Student: The target is a STAS domain-containing protein from Pseudokineococcus.

Target sequence: MDGTPRGHDVERPAGRVQALPDERLLVLEGDVDLSAVETFDRSTSDDLAWVRSIDVSGVSFVDTQGLGLLLRVAAPRGRDAPTDRPALLGASPQVQQLLEMLGVDALFEMRAVPGDDGAAADELRPPA

Starting minibinder: SPEERRLLRQLYRLGGRPGKEEEFSRVLSKNVSEELRKEIIEAMRKIKEKYPEEFEEFEKEEQQ

Predicted starting complex, target first:
Amino acid sequence: MDGTPRGHDVERPAGRVQALPDERLLVLEGDVDLSAVETFDRSTSDDLAWVRSIDVSGVSFVDTQGLGLLLRVAAPRGRDAPTDRPALLGASPQVQQLLEMLGVDALFEMRAVPGDDGAAADELRPPA
Amino acid sequence: SPEERRLLRQLYRLGGRPGKEEEFSRVLSKNVSEELRKEIIEAMRKIKEKYPEEFEEFEKEEQQ
């Protein structure tokens, strides 16, 4: 039985940032906002150099705090060491275009989720 | 187009809201260099100049 309101937006669970240090991975889910980022910051050291990949396949949108977290991972390494860019996994075309319009897409290595990467995703080549 | 409008709404929510520009800038300053922060803020400013009617509509919708 589903008692959710009909005709209204279905609420998603609150956004979350999950650290998986053994995989050198951050997983972002849902609507990553200030609350999600602050919870992550309280539970994780400020040093994010260990992060190699960020999975955003479960993200519906990126607000200012989520963007700040992505950039905190990528910005220190991307301008000085382009071969060490973190992978951004499963970013929707809308998220990719948002990063492109802000001029920060080159800080990431864009990767599609395996098995869902269709040929169209490959036409967005990374900047040289 | 519907996809372009959705993208512009996301940009509006990030740093295009009236009265929220200082928070956007502050979050960037905690996470990136001053030079990159200025580049991002300039990119946002140019987007707002290019799509002023869309941003005005988003503000109006949000206040309902």
């Amino acid at each position: 039985m589903d008692g959710t309101p009909r005709g209204h937006d279905v609420e998603r669970p609150a956004g979350r940032v999950q650290a998986l240090p053994d995989e050198r991975l951050l997983v972002l889910e849902g609507d990553v906002d200030l609350s999600a980022v602050e919870t992550f910051d309280r539970s994780t050291s400020d040093d994010l150099a260990w992060v190699r990949s960020i999975d955003v396949s479960g993200v519906s949108f990126v607000d200012t705090q989520g963007l700040g977290l992505l950039l905190r991972v990528a910005a220190p390494r991307g301008r000085d060491a382009p071969t060490d860019r973190p992978a951004l996994l499963g970013a929707s075309p809308q998220v990719q275009q948002l990063l492109e319009m802000l001029g920060v897409d080159a800080l990431f290595e864009m990767r599609a989720v395996p098995g869902d990467d269709g040929a169209a995703a490959d036409e967005l080549r990374p900047p040289a | 187009s519907p996809e372009e409008r959705r993208l512009l709404r996301q940009l509006y929510r990030l740093g295009g809201r009236p009265g929220k520009e200082e928070e956007f800038s502050r979050v960037l300053s905690k996470n990136v260099s001053e030079e990159l922060r200025k580049e991002i803020i300039e990119a946002m400013r140019k987007i707002k100049e290019k799509y002023p009617e869309e941003f005005e509509e988003f503000e109006k919708e949000e206040q309902q």

Tutor: All structures and binding outcomes here are computed predictions, with no experiment behind them.

Student: Is L to R at position 14 of the binder, with E to Q at position 39, harmful or helpful?

Tutor: Very harmful, the prediction says. L14 lies against target D63, T64, L67 and L98, whereas arginine finds no lasting contact, and binder L11 loses target M101 and L102. Q39 trades a salt bridge with target R79 for a hydrogen bond to target G103's backbone. This candidate cannot separate the two effects.

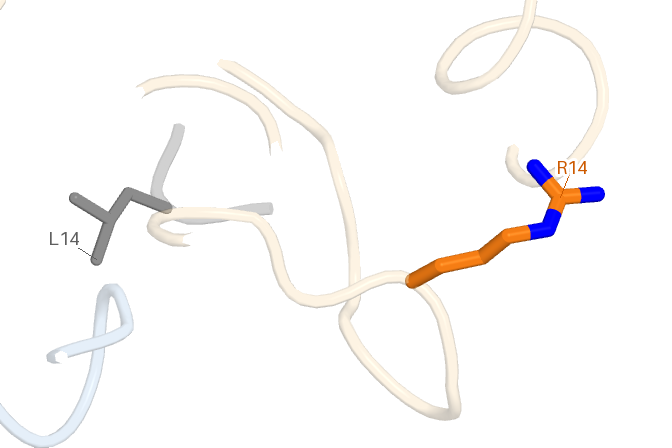
L to R at position 14, with the old binder laid onto the new pose, the old side chain gray and the new orange; target residues, blue elsewhere, are too distant to appear. Throughout, dashed lines are the polar contacts of just the one model drawn; some don't hold up in repeat predictions, and the text doesn't count them.

Student: I claim N to W at position 31, with V to I at position 32, beats the incumbent, our best design so far. Agree or disagree?

Tutor: Disagree; predicted binding is worse. Tryptophan still touches target R72 but gives up asparagine's hydrogen bond to it and the contact with target G68. That may outweigh I32 reaching target A75 as well as L71.

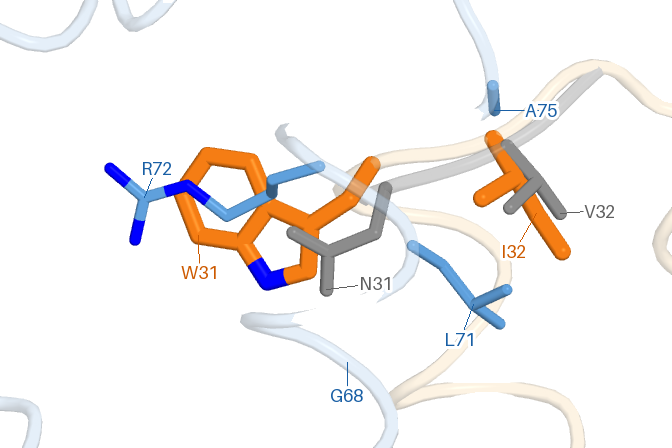
N to W at position 31 and V to I at position 32, with target G68, L71, R72 and A75.

Student: Would ordering L to K at position 14 give me a better binder?

Tutor: No, expect a far worse one. Lysine abandons leucine's contacts and touches only target F61, while binder L11 again loses target M101 and L102. As this replacement comes alone, it suggests that a charge is unwelcome beside the target's nonpolar L67 and L98.

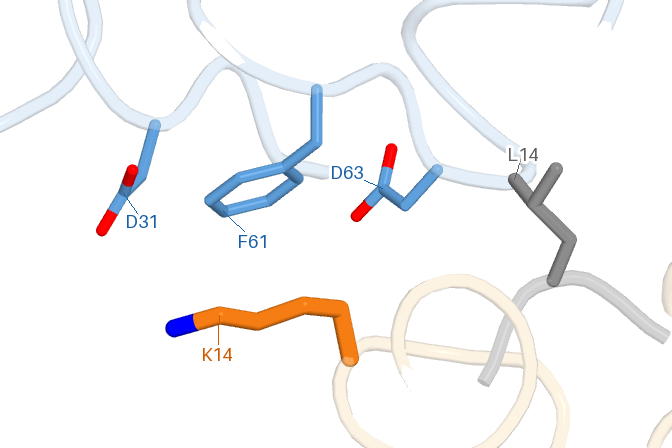
L to K at position 14, the old binder laid onto the new pose, with target D31, F61 and D63.

Student: Does L to F at position 11 hurt or help?

Tutor: It hurts predicted binding. Both side chains meet target L98, M101 and L102, so the contacts don't explain it. Perhaps the rigid ring fits less comfortably.

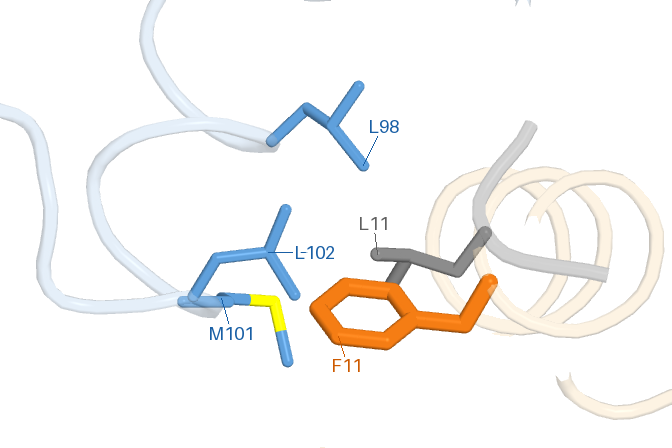
L to F at position 11, with target L98, M101 and L102.

Student: My claim is that L to V at position 7, with L to M at position 14, beats the incumbent. Agreed?

Tutor: Agreed, it is predicted to bind better, and both replacements carry forward. Valine keeps target Q97 and L98 and exchanges M101 for Q94. Methionine retains target D63, L67 and L98, and its backbone still hydrogen-bonds to target T64. A flexible nonpolar chain plausibly suits this spot, but either replacement could supply the gain.

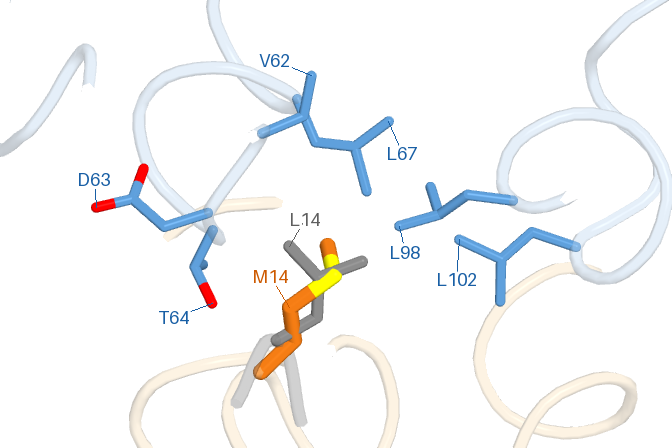
L to M at position 14, with target D63, T64, L67 and L98.

Student: Would I get a better binder with Q to M at position 10 and N to Y at position 31?

Tutor: No, a worse one, as modelled. Methionine keeps glutamine's contacts with target F61 and L98. Tyrosine stays against target G68 and R72 but, like tryptophan, drops the hydrogen bond, a possible cause. Binder V27 also loses target Q65.

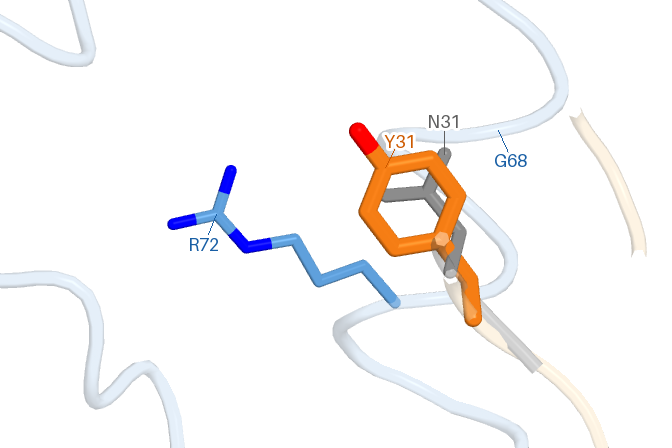
N to Y at position 31, with target G68 and R72.

Student: Is I to R at position 40, with I to E at position 47, harmful or helpful?

Tutor: Severely harmful, by prediction. I40 rests on target V104 and I47 on target M101. The candidate cannot be placed reliably on the target, so there are no new contacts to read. Burying charges against those nonpolar residues is probably costly, though the blame can't be divided.

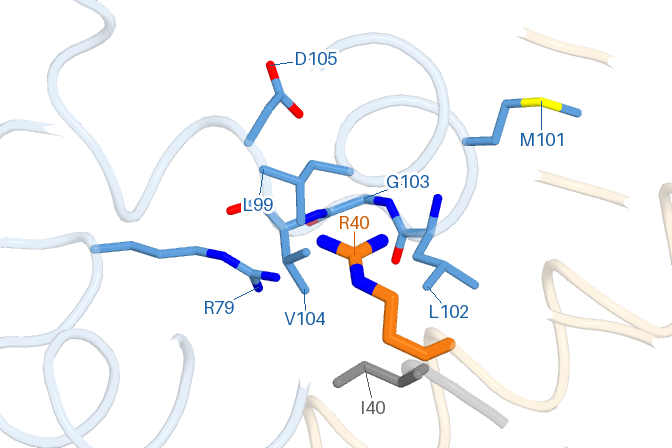
I to R at position 40, the candidate laid onto the incumbent's pose, with target M101, L102, G103 and V104.

Student: Suppose I say V to I at position 32, with L to I at position 36, improves on the incumbent. Do you agree?

Tutor: I disagree; computed binding is weaker. In the incumbent, V32 touches target L71 and A75, but I32 keeps only L71. L36 grazes target A75, R79, V104 and L107, while I36 settles on L107. Binder N31 loses its hydrogen bond to target R72, and binder V27 loses target Q65, so small shape changes may unsettle the neighbours.

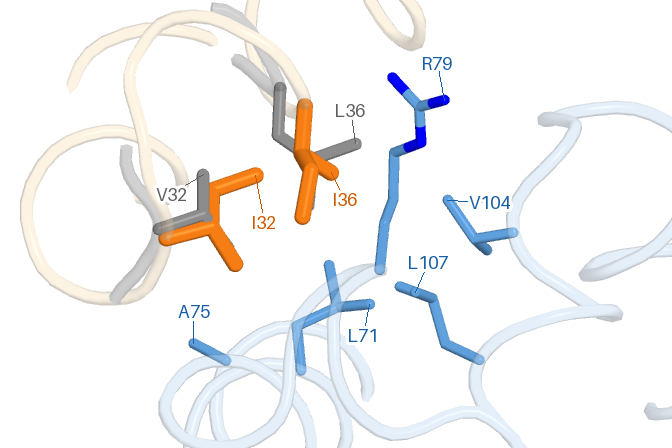
V to I at position 32 and L to I at position 36, with target L71, A75 and L107.

Student: Would ordering R to Q at position 6, with F to L at position 24, get me a better binder?

Tutor: No, expect an equivalent one, so the incumbent stays. R6 only brushes target Q94, and glutamine has no steady partner. Leucine keeps phenylalanine's contact with target T64 but not L67, while binder M14 gains target T64, perhaps compensating.

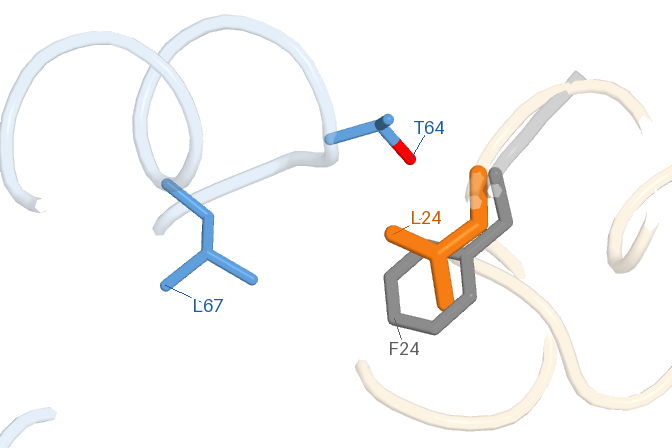
F to L at position 24, with target T64 and L67.

Student: Is E to L at position 3 harmful or helpful?

Tutor: Helpful, the prediction says, and this becomes the incumbent. Glutamate hardly reaches target Q97, whereas leucine lies against target P93 and Q94. Covering proline's nonpolar ring probably extends the interface at the start of the binder's first helix.

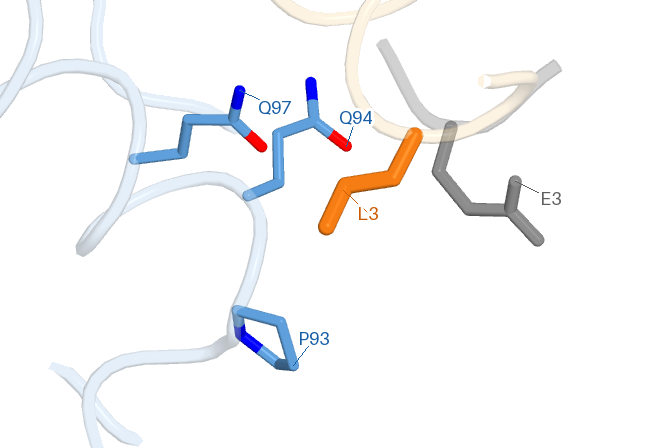
E to L at position 3, with target P93, Q94 and Q97.

Student: I claim N to D at position 31, with A to R at position 43, beats the incumbent. Agree or disagree?

Tutor: Disagree; it is modelled to bind worse. Aspartate keeps target G68 and R72, with a salt bridge in place of the hydrogen bond. Arginine keeps alanine's contact with target L102 and hydrogen-bonds to target M101's backbone. Binder L28 gains target T64 and L67 as binder F24 loses the latter. These mostly favorable-looking changes don't explain the decline.

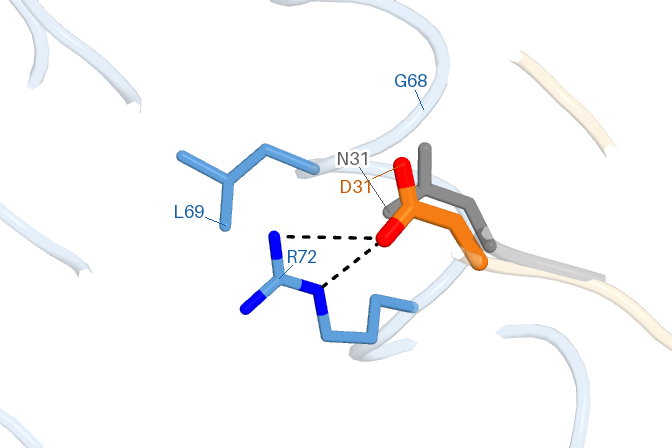
N to D at position 31, with target G68, L69 and R72.

Student: Would E to Y at position 4, with L to Y at position 36, give me a better binder?

Tutor: No, predicted binding is about equal, and neither is kept. Both old residues merely skim the target. Y4 now meets target Q97 and M101, and Y36 meets target A75 and L107, but binder Y51 loses target M101. Added contact need not bring added benefit.

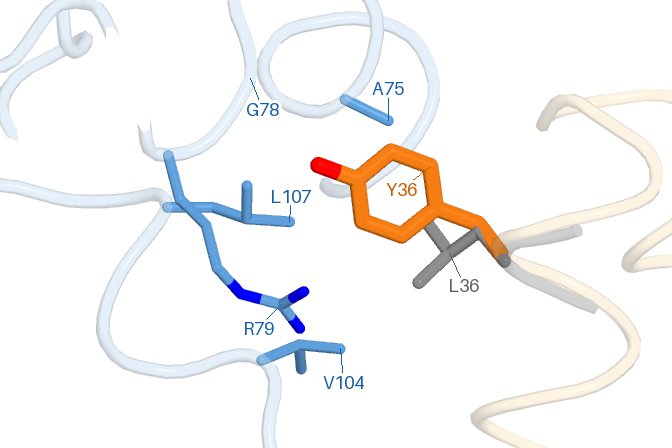
L to Y at position 36, with target A75, R79, V104 and L107.

Student: Does Q to N at position 10, with E to Y at position 23, hurt or help?

Tutor: It helps predicted binding, and both join the incumbent. The shorter asparagine preserves glutamine's contacts with target F61 and L98 and its hydrogen bonds to target Q94 and the V62 backbone, and now also nestles against V62. E23 has no steady partner, while tyrosine leans on target T64 and hydrogen-bonds to target Q65. Either could account for the improvement.

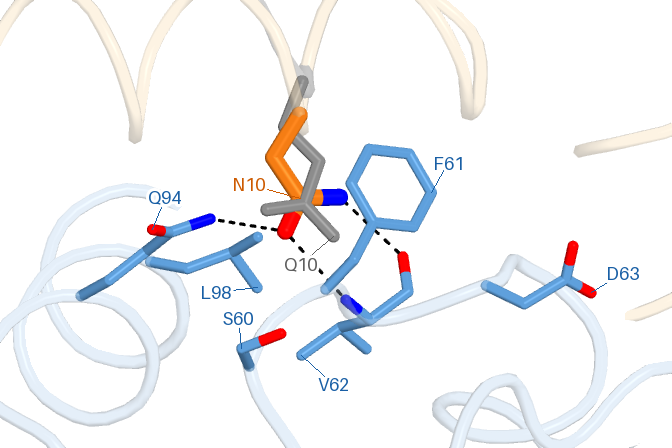
Q to N at position 10, with target F61, V62, Q94 and L98.

Student: My claim is that E to T at position 39 beats the incumbent. Agreed?

Tutor: No, computed binding is about equal, so E39 stays. Threonine gives up the salt bridge to target R79 and finds no stable contact. Either that bridge matters little, or new hydrogen bonds from the backbone of binder S29 and N31 to target R77 offset it.

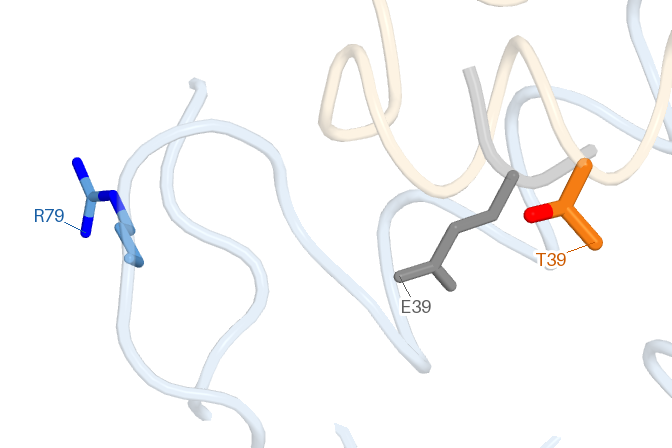
E to T at position 39, with target R79.

Student: Would ordering N to K at position 10 give me a better binder?

Tutor: No, expect a worse one. Lysine holds on to target F61 but loses target V62, L98 and both hydrogen bonds. Binder R13 also loses target F61. A long charged chain apparently cannot stand in for an amide that both donates and accepts hydrogen bonds.

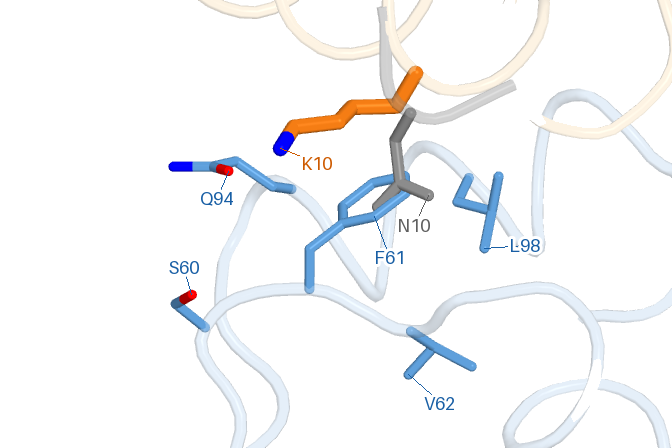
N to K at position 10, with target F61, V62, Q94 and L98.

Student: Is L to M at position 8, with L to K at position 11, harmful or helpful?

Tutor: Very harmful, as modelled, and no trustworthy bound arrangement emerges. L8 only grazes target M101, while L11 sits against target L98, M101 and L102. A charge in that hydrophobic patch is the likelier culprit, though it isn't tested alone.

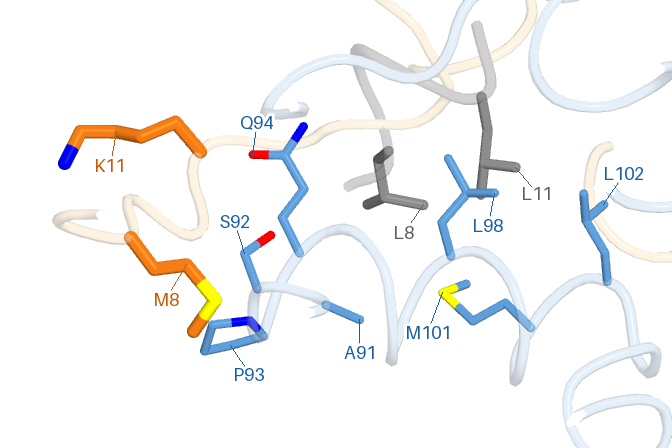
L to K at position 11 and L to M at position 8, the candidate laid onto the incumbent's pose, with target L98, M101 and L102.

Student: I claim L to R at position 3, with M to D at position 14, beats the incumbent. Agree or disagree?

Tutor: Disagree; predicted binding is far worse. Arginine keeps leucine's contacts with target P93 and Q94. Aspartate touches target D63 and hydrogen-bonds with target T64, but loses methionine's hold on target L67 and L98. Binder N10 also loses its hydrogen bond to target Q94. Suspicion falls on position 14, where lost nonpolar contact and neighbouring negative charges could both hurt.

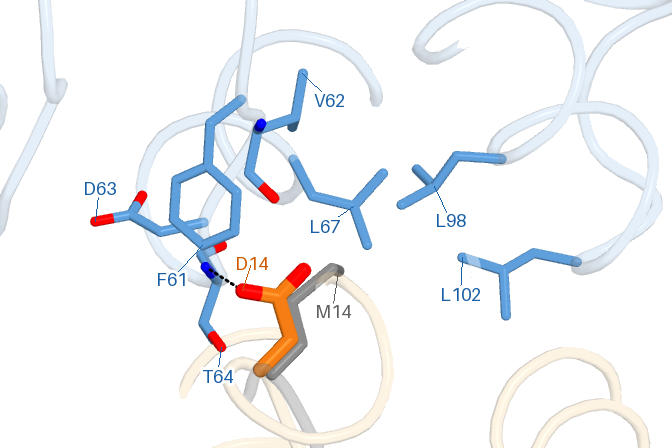
M to D at position 14, with target D63, T64, L67 and L98.

Student: Which design is best overall?

Tutor: The incumbent carrying L3, V7, N10, M14 and Y23, which is predicted to bind far better than the start, with a confidently modelled interface.

Its sequence: SPLERRVLRNLYRMGGRPGKEEYFSRVLSKNVSEELRKEIIEAMRKIKEKYPEEFEEFEKEEQQ

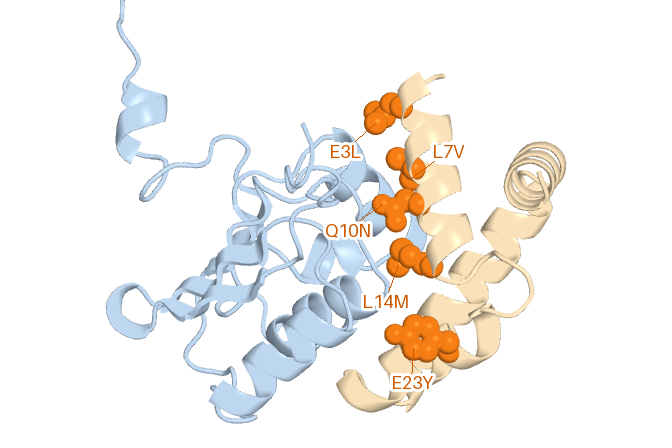
The final complex, target pale blue and binder pale orange, with side chains that differ from the start as orange spheres.

Student: What does this target want from a binder?

Tutor: The predictions favor a nonpolar core, with leucine at binder position 11 against target L98, M101 and L102, and methionine or leucine at 14 against target L67 and L98. Binder I40 and I47 cover target V104 and M101. Every candidate with a charge at any of these four positions fares far worse, and even phenylalanine at 11 is a setback.

Around that core, they favor leucine at 3 beside target P93, an amide at 10 bonding to target V62 and Q94, and probably asparagine at 31 for target R72. Valine at 7 and tyrosine at 23 belong to improved candidates, though neither is tested alone. Binder positions 4, 6, 24 and 39 appear more tolerant. Above all, the predictions argue against trading the core's nonpolar packing for charges, even when new hydrogen bonds come with them.